# Substitutions in a minibinder against an S-layer homology domain-containing protein

The target is an S-layer homology domain-containing protein from Eubacteriales.

Target sequence: MTSLEFQPDNKMMGLDFLMLLQRAIGITPDDLFVYTEKTIPFGPEEPITRGQAMSILADVMTLAGFGADLTAEEESALIKDFSDLEGIDEKLKSDAALLIKLGVFQGKDNKLMAPDDIMTSAEAAATLLRLLKSIQ

Starting binder sequence: MSDKEFLEQVKNLAVILKEKGSVEDAIEFLEIIKEVLKGDPKIAKEIQSYIEFLEKEGKNLSAEEVFEKALEMVKEFIEKQ

Predicted complex (target, then binder):
Amino acid sequence: MTSLEFQPDNKMMGLDFLMLLQRAIGITPDDLFVYTEKTIPFGPEEPITRGQAMSILADVMTLAGFGADLTAEEESALIKDFSDLEGIDEKLKSDAALLIKLGVFQGKDNKLMAPDDIMTSAEAAATLLRLLKSIQ
Amino acid sequence: MSDKEFLEQVKNLAVILKEKGSVEDAIEFLEIIKEVLKGDPKIAKEIQSYIEFLEKEGKNLSAEEVFEKALEMVKEFIEKQ
């Protein structure tokens, strides 16, 4: 994003992210949100934030059997260097730690996770690529 | 997930990255493909040579050009199976 206006071609729409995820790993949005007892966190025409993506993908990895093993100490060590995770929800901190350990999510420049940023389509595709690698 | 199924899924993601990604995204894509294909040394070596070229010359190329070649490598491998 290089202007004050949002560039629609670059942002990842939330429902499109869920469809890419379904194509990549076969889990439908209905199954995902029923199993996790959550609701879809964006409206039908809203883009997905990086934090929303982290929460969704951590749930996916946990359902796939990759998420149960981190201690609280391990979680803290994985996220201690990211300065913008102070004050966010503890569950989202745990989600971030898991995805960092698995190599699915990366920080941005300057050691930021940027959970409130809108995810771009390129970021979404690269993140799903790393997710596919990690579950191979 | 079979190697063929994996390659089809990464091919679909590579189409998005071709239009909106970077050469650095392309190098990461190629490293992953190389690892999947390491059982075929000729293709893995070809991919490694291209990665080395990109590390040296990638600043002179667009992400679109690089991903087009990467996708052709994947397509050719899938079609030869």

All structures and outcomes below are computed with a structural model and, although plausible, have not been checked by experiment.

## The first turns of helix 1

The first mutant, Q9V, replaces Gln9 in binder helix 1, a residue in marginal contact with target Arg23, Ala24 and Leu132. Predicted binding is much weaker than for the starting design, and the mutant cannot be placed reliably on the target. A short, β-branched valine may lack the reach this site needs, and it is also less favorable in a helix.

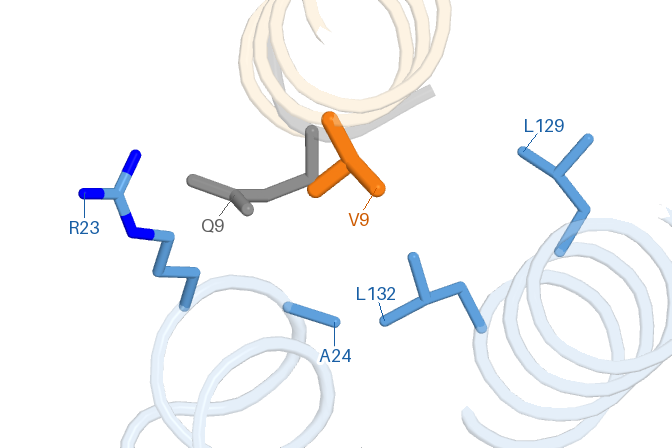
Q9V is shown with target Arg23, Ala24, Leu129 and Leu132, with the old side chain in gray, the new one in orange and target residues in blue. Throughout, dashed lines are the polar contacts of just the one model drawn; some don't hold up in repeat predictions, and the text doesn't count them.

Q9E gives the same lightly engaged glutamine a negative charge with little change in shape. Predicted affinity decreases sharply. Glu9 lies against target Arg23 and forms a salt bridge with it, which would ordinarily be favorable, so the contacts do not explain the loss.

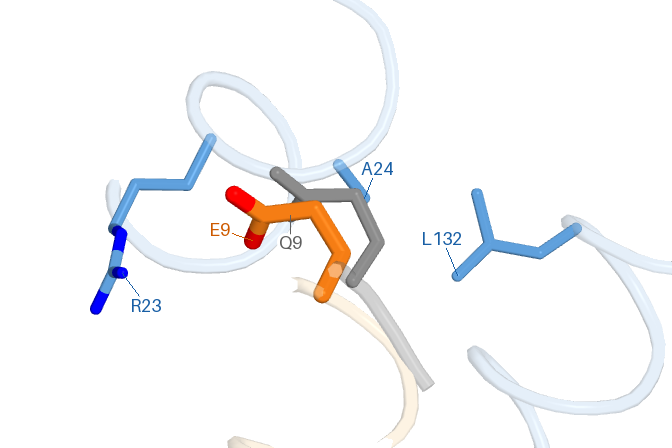
Q9E is shown with target Arg23, Ala24 and Leu132.

D3E lengthens binder Asp3, which grazes target Gln136 from the start of helix 1. Predicted binding is essentially unchanged. Glu3 makes no lasting contact with the target, suggesting that the original contact contributes little.

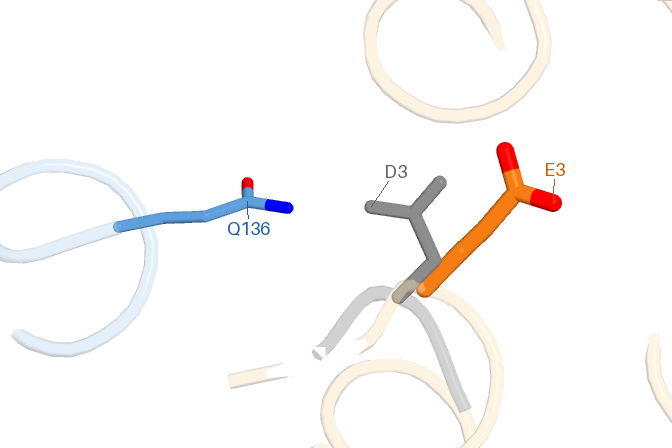
D3E appears with target Gln136.

Q9R puts a long, positively charged side chain in place of binder Gln9 and its faint contacts with target Arg23, Ala24 and Leu132. Predicted affinity increases, and this mutant becomes the parent sequence, the best design so far and the basis for further substitutions. Arg9 donates a hydrogen bond to the backbone of target Ala24 and rests against Ala24 and Leu132, while binder Leu17 gains contact with target Ala126. Arginine's reach probably lets it combine a polar contact with nonpolar packing.

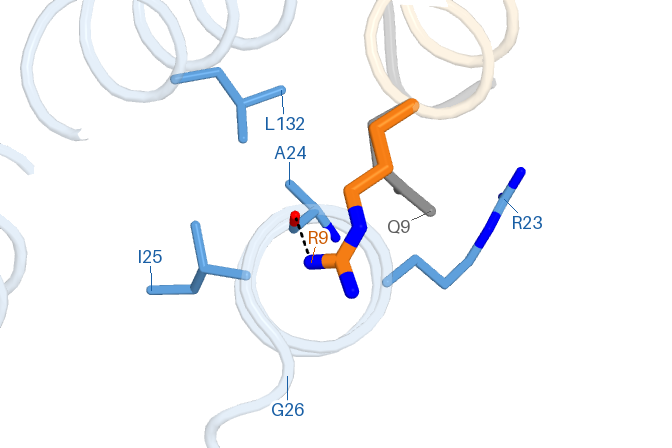
Q9R is shown among target Arg23, Ala24, Ile25, Gly26 and Leu132.

## Contacts across helices 1 and 2

D3N/F6W/R9S/E28Y alters both helices. In the parent sequence, Asp3 hydrogen-bonds to target Gln136, Phe6 lies against target Leu132, Lys133 and Gln136, Arg9 engages target Ala24 and Leu132, and Glu28 in helix 2 forms a salt bridge with target Arg130. Predicted binding is far weaker, and no dependable binding mode emerges. Lost polar contacts or crowding by tryptophan could be responsible, but the effects cannot be separated.

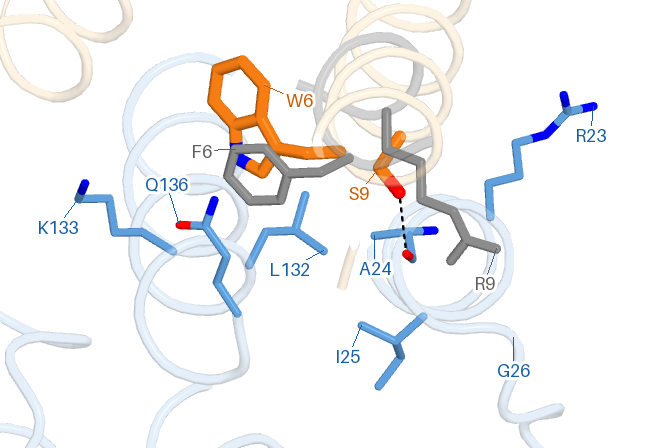
F6W and R9S are shown with target residues including Arg23, Ala24, Leu132, Lys133 and Gln136.

R9Y/V10Y/I16Q/V36H replaces the arginine at target Ala24 along with three nonpolar binder residues. Val10 contacts target Leu129, Ile16 sits against target Leu20, Ser121 and Ala125, and Val36 brushes target Gln136. The result is a large decrease in predicted affinity, with the binder's position left uncertain. Bulky tyrosines and a polar glutamine may fit this largely nonpolar surface poorly, although no substitution can be singled out.

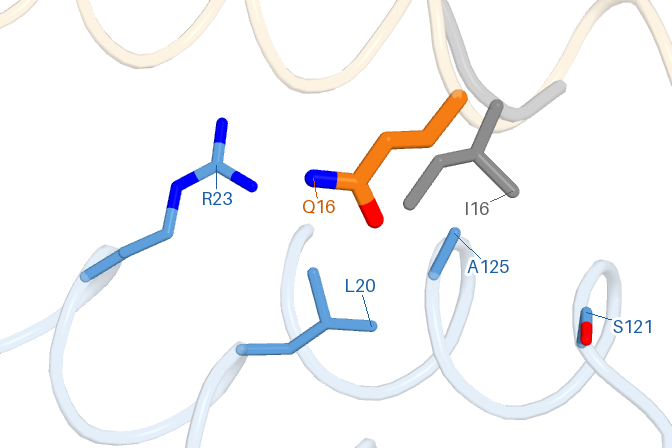
I16Q, overlaid on the parent's pose, is shown with target Leu20, Arg23, Ser121 and Ala125.

D3N alone removes the charge from binder Asp3, the hydrogen-bond partner of target Gln136. Predicted affinity stays about level, and the parent sequence is retained. Asn3 only skims Gln136, so the hydrogen bond appears dispensable. D3N by itself is therefore unlikely to account for the loss with D3N/F6W/R9S/E28Y.

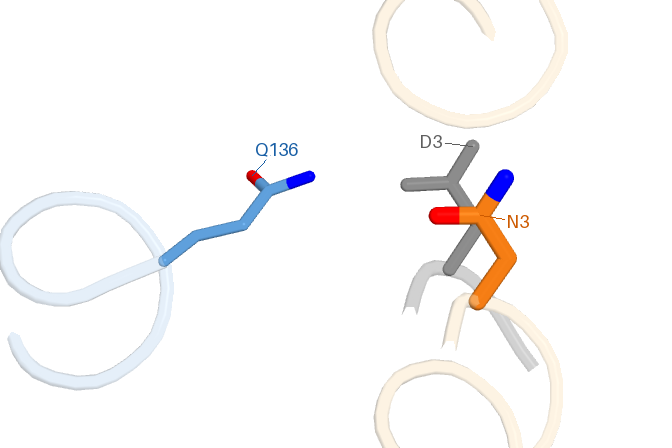
D3N is shown with target Gln136.

D3F/R9L/L13G/K20E spans helix 1. Binder Asp3 and Arg9 hydrogen-bond to target Gln136 and Ala24, respectively; binder Leu13 nestles against target Ala125, Leu128 and Leu129; and binder Lys20 hydrogen-bonds to the backbone of target Asp9. This mutant has much weaker predicted binding and no well-defined placement. Glycine removes a central hydrophobic side chain and tends to destabilize helices, but the lost hydrogen bonds may also contribute.

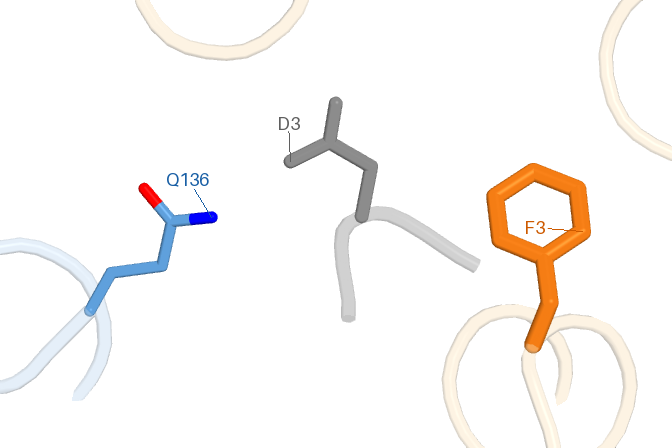
D3F, superimposed on the parent's pose, appears with target Gln136.

D3Q exchanges binder Asp3, with its hydrogen bond to target Gln136, for a longer neutral amide. There is no appreciable change in predicted binding, and the substitution is not kept. Gln3 has no persistent partner on the target. With Asp, Glu, Asn and Gln performing alike, this position seems peripheral.

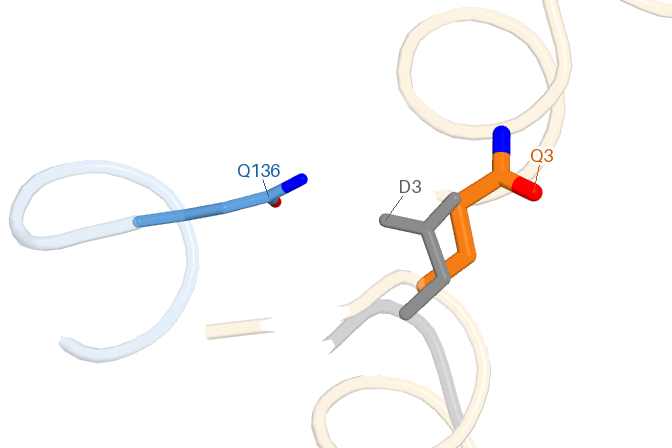
D3Q is drawn with target Gln136.

## Helix 2 at target Arg130

E28Q neutralizes binder Glu28, which lies along target Arg130 and forms a salt bridge with it. Predicted affinity decreases greatly, and the model no longer settles on a reliable complex. Because glutamine is nearly the same size as glutamate, the negative charge is probably what matters.

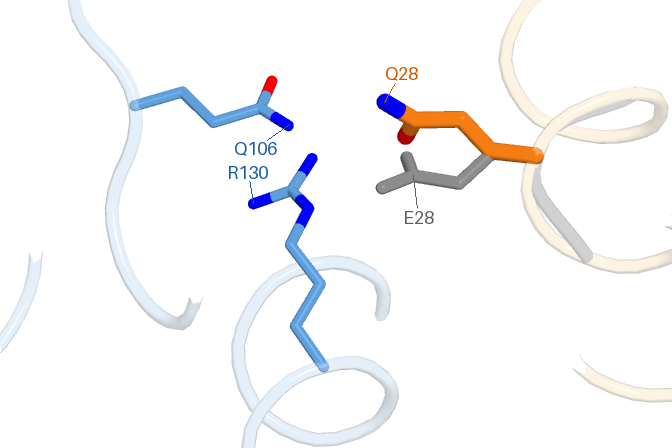
E28Q, overlaid on the parent's pose, is shown with target Gln106 and Arg130.

E28D keeps the charge facing target Arg130 but shortens the side chain by a methylene group. Predicted binding is again far weaker. Asp28 makes only glancing contact with Arg130, and the salt bridge is absent. The site appears to need glutamate's length as well as its charge.

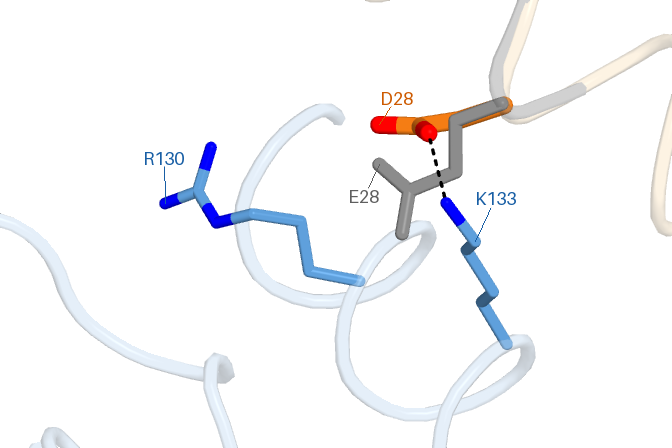
E28D is shown with target Arg130 and Lys133, with the parent binder laid onto the mutant's pose.

## Target Leu129 and the surrounding rim

V10A trims binder Val10, which rests on target Leu129 from helix 1. Predicted binding is stronger, and V10A joins Q9R in the parent sequence. Ala10 has only light contact with target Leu129 and Leu132, but binder Leu13 now reaches target Leu20. The smaller side chain may let the helix settle more favorably, and alanine's high helix propensity could also help.

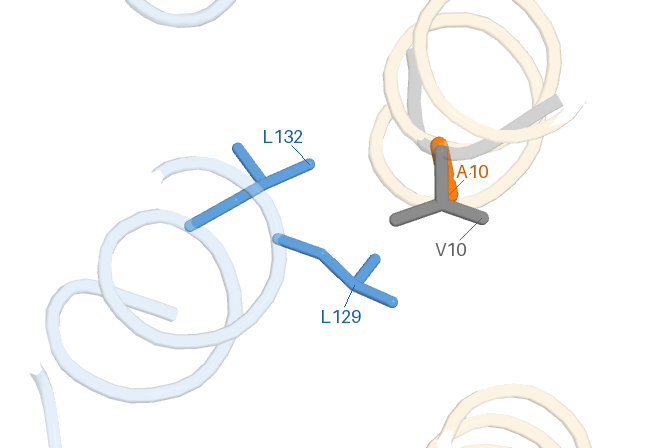
V10A appears with target Leu129 and Leu132.

R9E/D25N/K34R/E35D combines a charge reversal in helix 1 with conservative substitutions in helix 2. In the parent sequence, Arg9 hydrogen-bonds to the backbone of target Ala24 and contacts target Ile25 and Leu132. Binder Asp25 grazes target Ala122 and Ala126, binder Lys34 has no stable target contact, and binder Glu35 leans on target Lys133. Predicted affinity increases, and all four substitutions are carried forward.

Asp35 now forms a salt bridge with target Lys133, and Glu9 lies against target Arg23 and Ala24, while Asn25 and Arg34 remain as loosely involved as their predecessors. The backbone of binder Met1 gains a hydrogen bond to target Gln136, as does binder Asp3. Binder Leu13 trades target Leu20 for Ala125, and binder Phe6 and Leu17 lose contact with target Lys133 and Ala126, respectively. The new salt bridge is a plausible contributor, but no mutant isolates it. Glu9 was strongly unfavorable in the starting design, so its effect either depends on the surrounding sequence or is outweighed here.

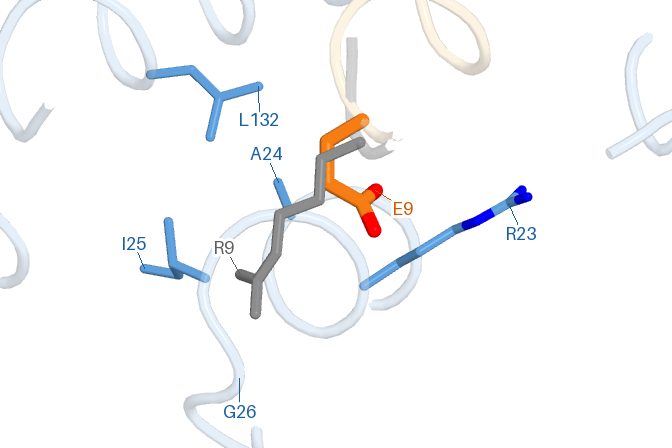
R9E is shown among target Arg23, Ala24, Ile25, Gly26 and Leu132.

## Along the target helix from Ser121 to Lys133

A10G/L13M/E28P/D35L changes both nonpolar and charged positions. Binder Ala10 brushes target Leu129 and Leu132, and binder Leu13 contacts target Ala125, Leu128 and Leu129. Binder Glu28 and Asp35 form salt bridges with target Arg130 and Lys133, respectively. Predicted binding is much weaker, with no trustworthy arrangement of the complex. Removing both acids is a likely cause, and glycine and proline may also disturb the helices, but their individual shares are unknown.

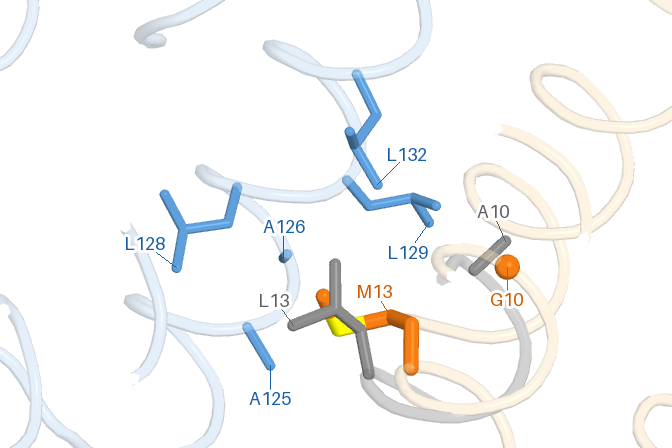
L13M and A10G, overlaid on the parent's pose, are shown with target Ala125, Ala126, Leu128, Leu129 and Leu132.

E28I places a branched hydrocarbon at binder Glu28, which in this parent sequence hydrogen-bonds to target Gln106 as well as pairing with Arg130. A steep decrease in predicted affinity follows, and the binder's placement becomes uncertain. Isoleucine can make neither polar interaction, consistent with a need for a long acidic side chain.

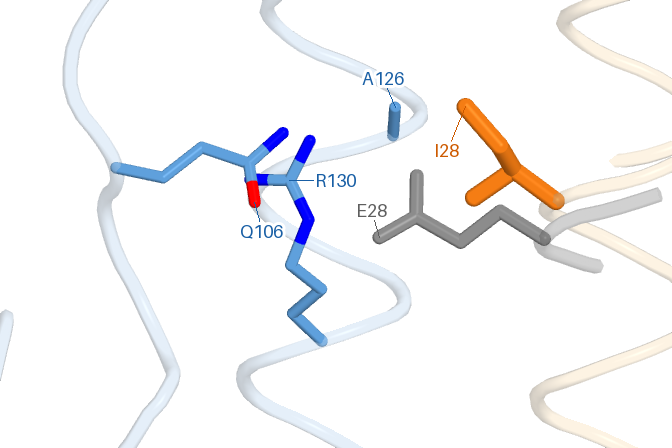
E28I is drawn with target Gln106, Ala126 and Arg130.

I32A shortens binder Ile32 in helix 2, which lies across target Leu129, Arg130 and Lys133. Predicted binding is far weaker. Ala32 retains contact only with Leu129. Isoleucine probably covers the aliphatic stems of the target's arginine and lysine, a surface that alanine is too small to reach.

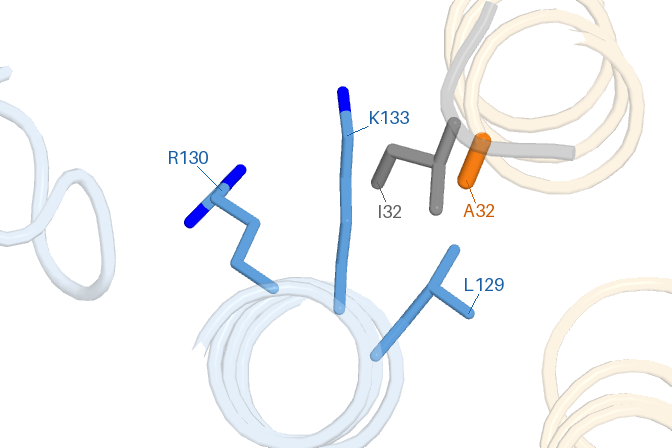
I32A appears with target Leu129, Arg130 and Lys133.

L13F introduces an aromatic ring at binder Leu13, which is seated against target Ala125, Leu128 and Leu129. Predicted affinity decreases markedly. Phe13 keeps these neighbors and adds target Ala24, but the binder shifts. Its Met1 loses the hydrogen bond to target Gln136, and its Ile32 and Asp35 lose their packing against target Arg130 and Lys133, respectively. The ring seems too large for the site, gaining a local contact at the expense of the wider interface.

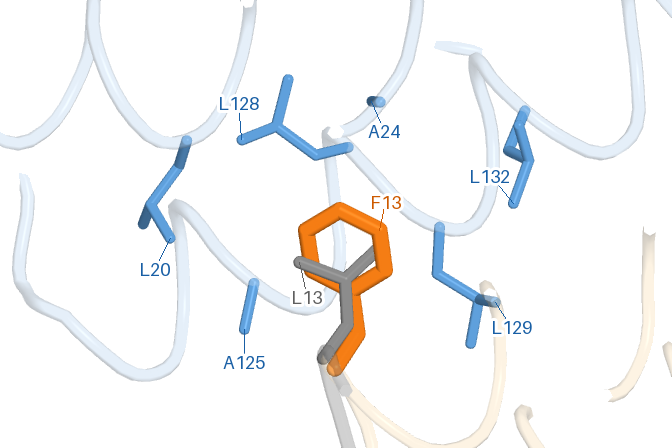
L13F is shown with target Leu20, Ala24, Ala125, Leu128, Leu129 and Leu132.

## Helix 1 near target Leu20 and Arg23

N12H replaces binder Asn12, which sits against target Arg23. Predicted binding is about the same, so the parent sequence stands. His12 preserves the contact with Arg23, suggesting that either polar side chain serves at this edge.

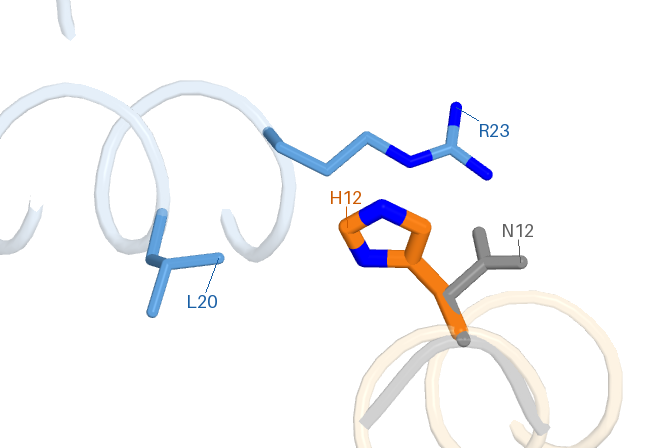
N12H is drawn with target Leu20 and Arg23.

I16F enlarges binder Ile16, which fits among target Leu4, Leu20, Ser121 and Ala125. Predicted binding becomes much weaker, and the model finds no convincing position for the mutant. Phenylalanine is also hydrophobic, so the likely difficulty is the size and flat shape of its ring.

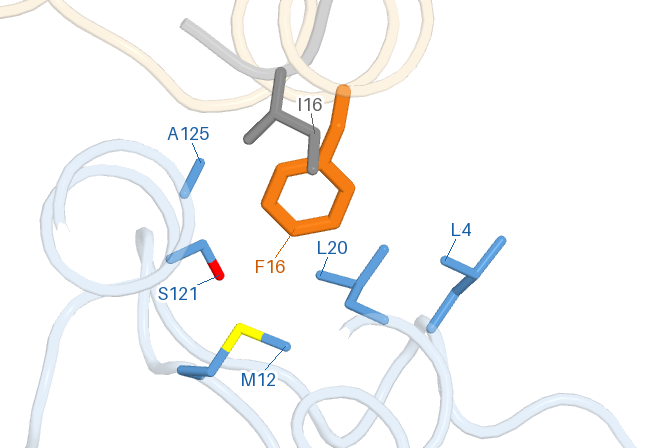
I16F is shown with target Leu4, Met12, Leu20, Ser121 and Ala125.

## The interface as a whole

The best design is the mutant obtained with R9E/D25N/K34R/E35D. Relative to the starting design it carries Q9E/V10A/D25N/K34R/E35D, its predicted binding is much stronger, and its interface is modelled with confidence.

Final binder sequence: MSDKEFLEEAKNLAVILKEKGSVENAIEFLEIIRDVLKGDPKIAKEIQSYIEFLEKEGKNLSAEEVFEKALEMVKEFIEKQ

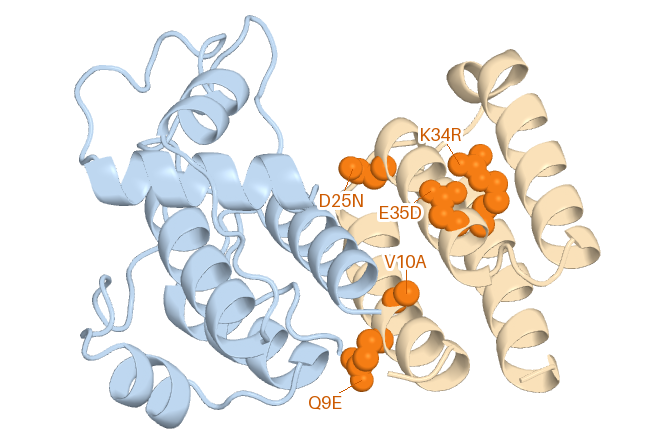
The final complex is shown with the target in pale blue, the binder in pale orange and the side chains that differ from the start as orange spheres.

The predictions favor a closely fitted hydrophobic face against the target helix from Ser121 to Lys133. Binder Leu13, Ile16 and Ile32 carry this face and are best kept as medium-sized aliphatic residues, with a small alanine preferred to valine at position 10. Binder Phe6, Leu17 and Phe29 extend the surface, although none is tested alone.

Beside this face, the predictions favor acidic residues opposite the target's basic ones. Binder position 28 calls for glutamate, which has both the charge and the reach to pair with target Arg130. Binder Asp35 pairs with target Lys133, but is supported only as part of a combination. Binder position 9 depends on context: arginine is favored in the starting background, whereas glutamate features in an improved design only alongside other substitutions. Binder positions 3 and 12 tolerate the polar replacements tried.

The changes to avoid, according to the predictions, are phenylalanine at binder position 13 or 16, truncation of Ile32, valine at position 9, and any shortening or neutralization of Glu28.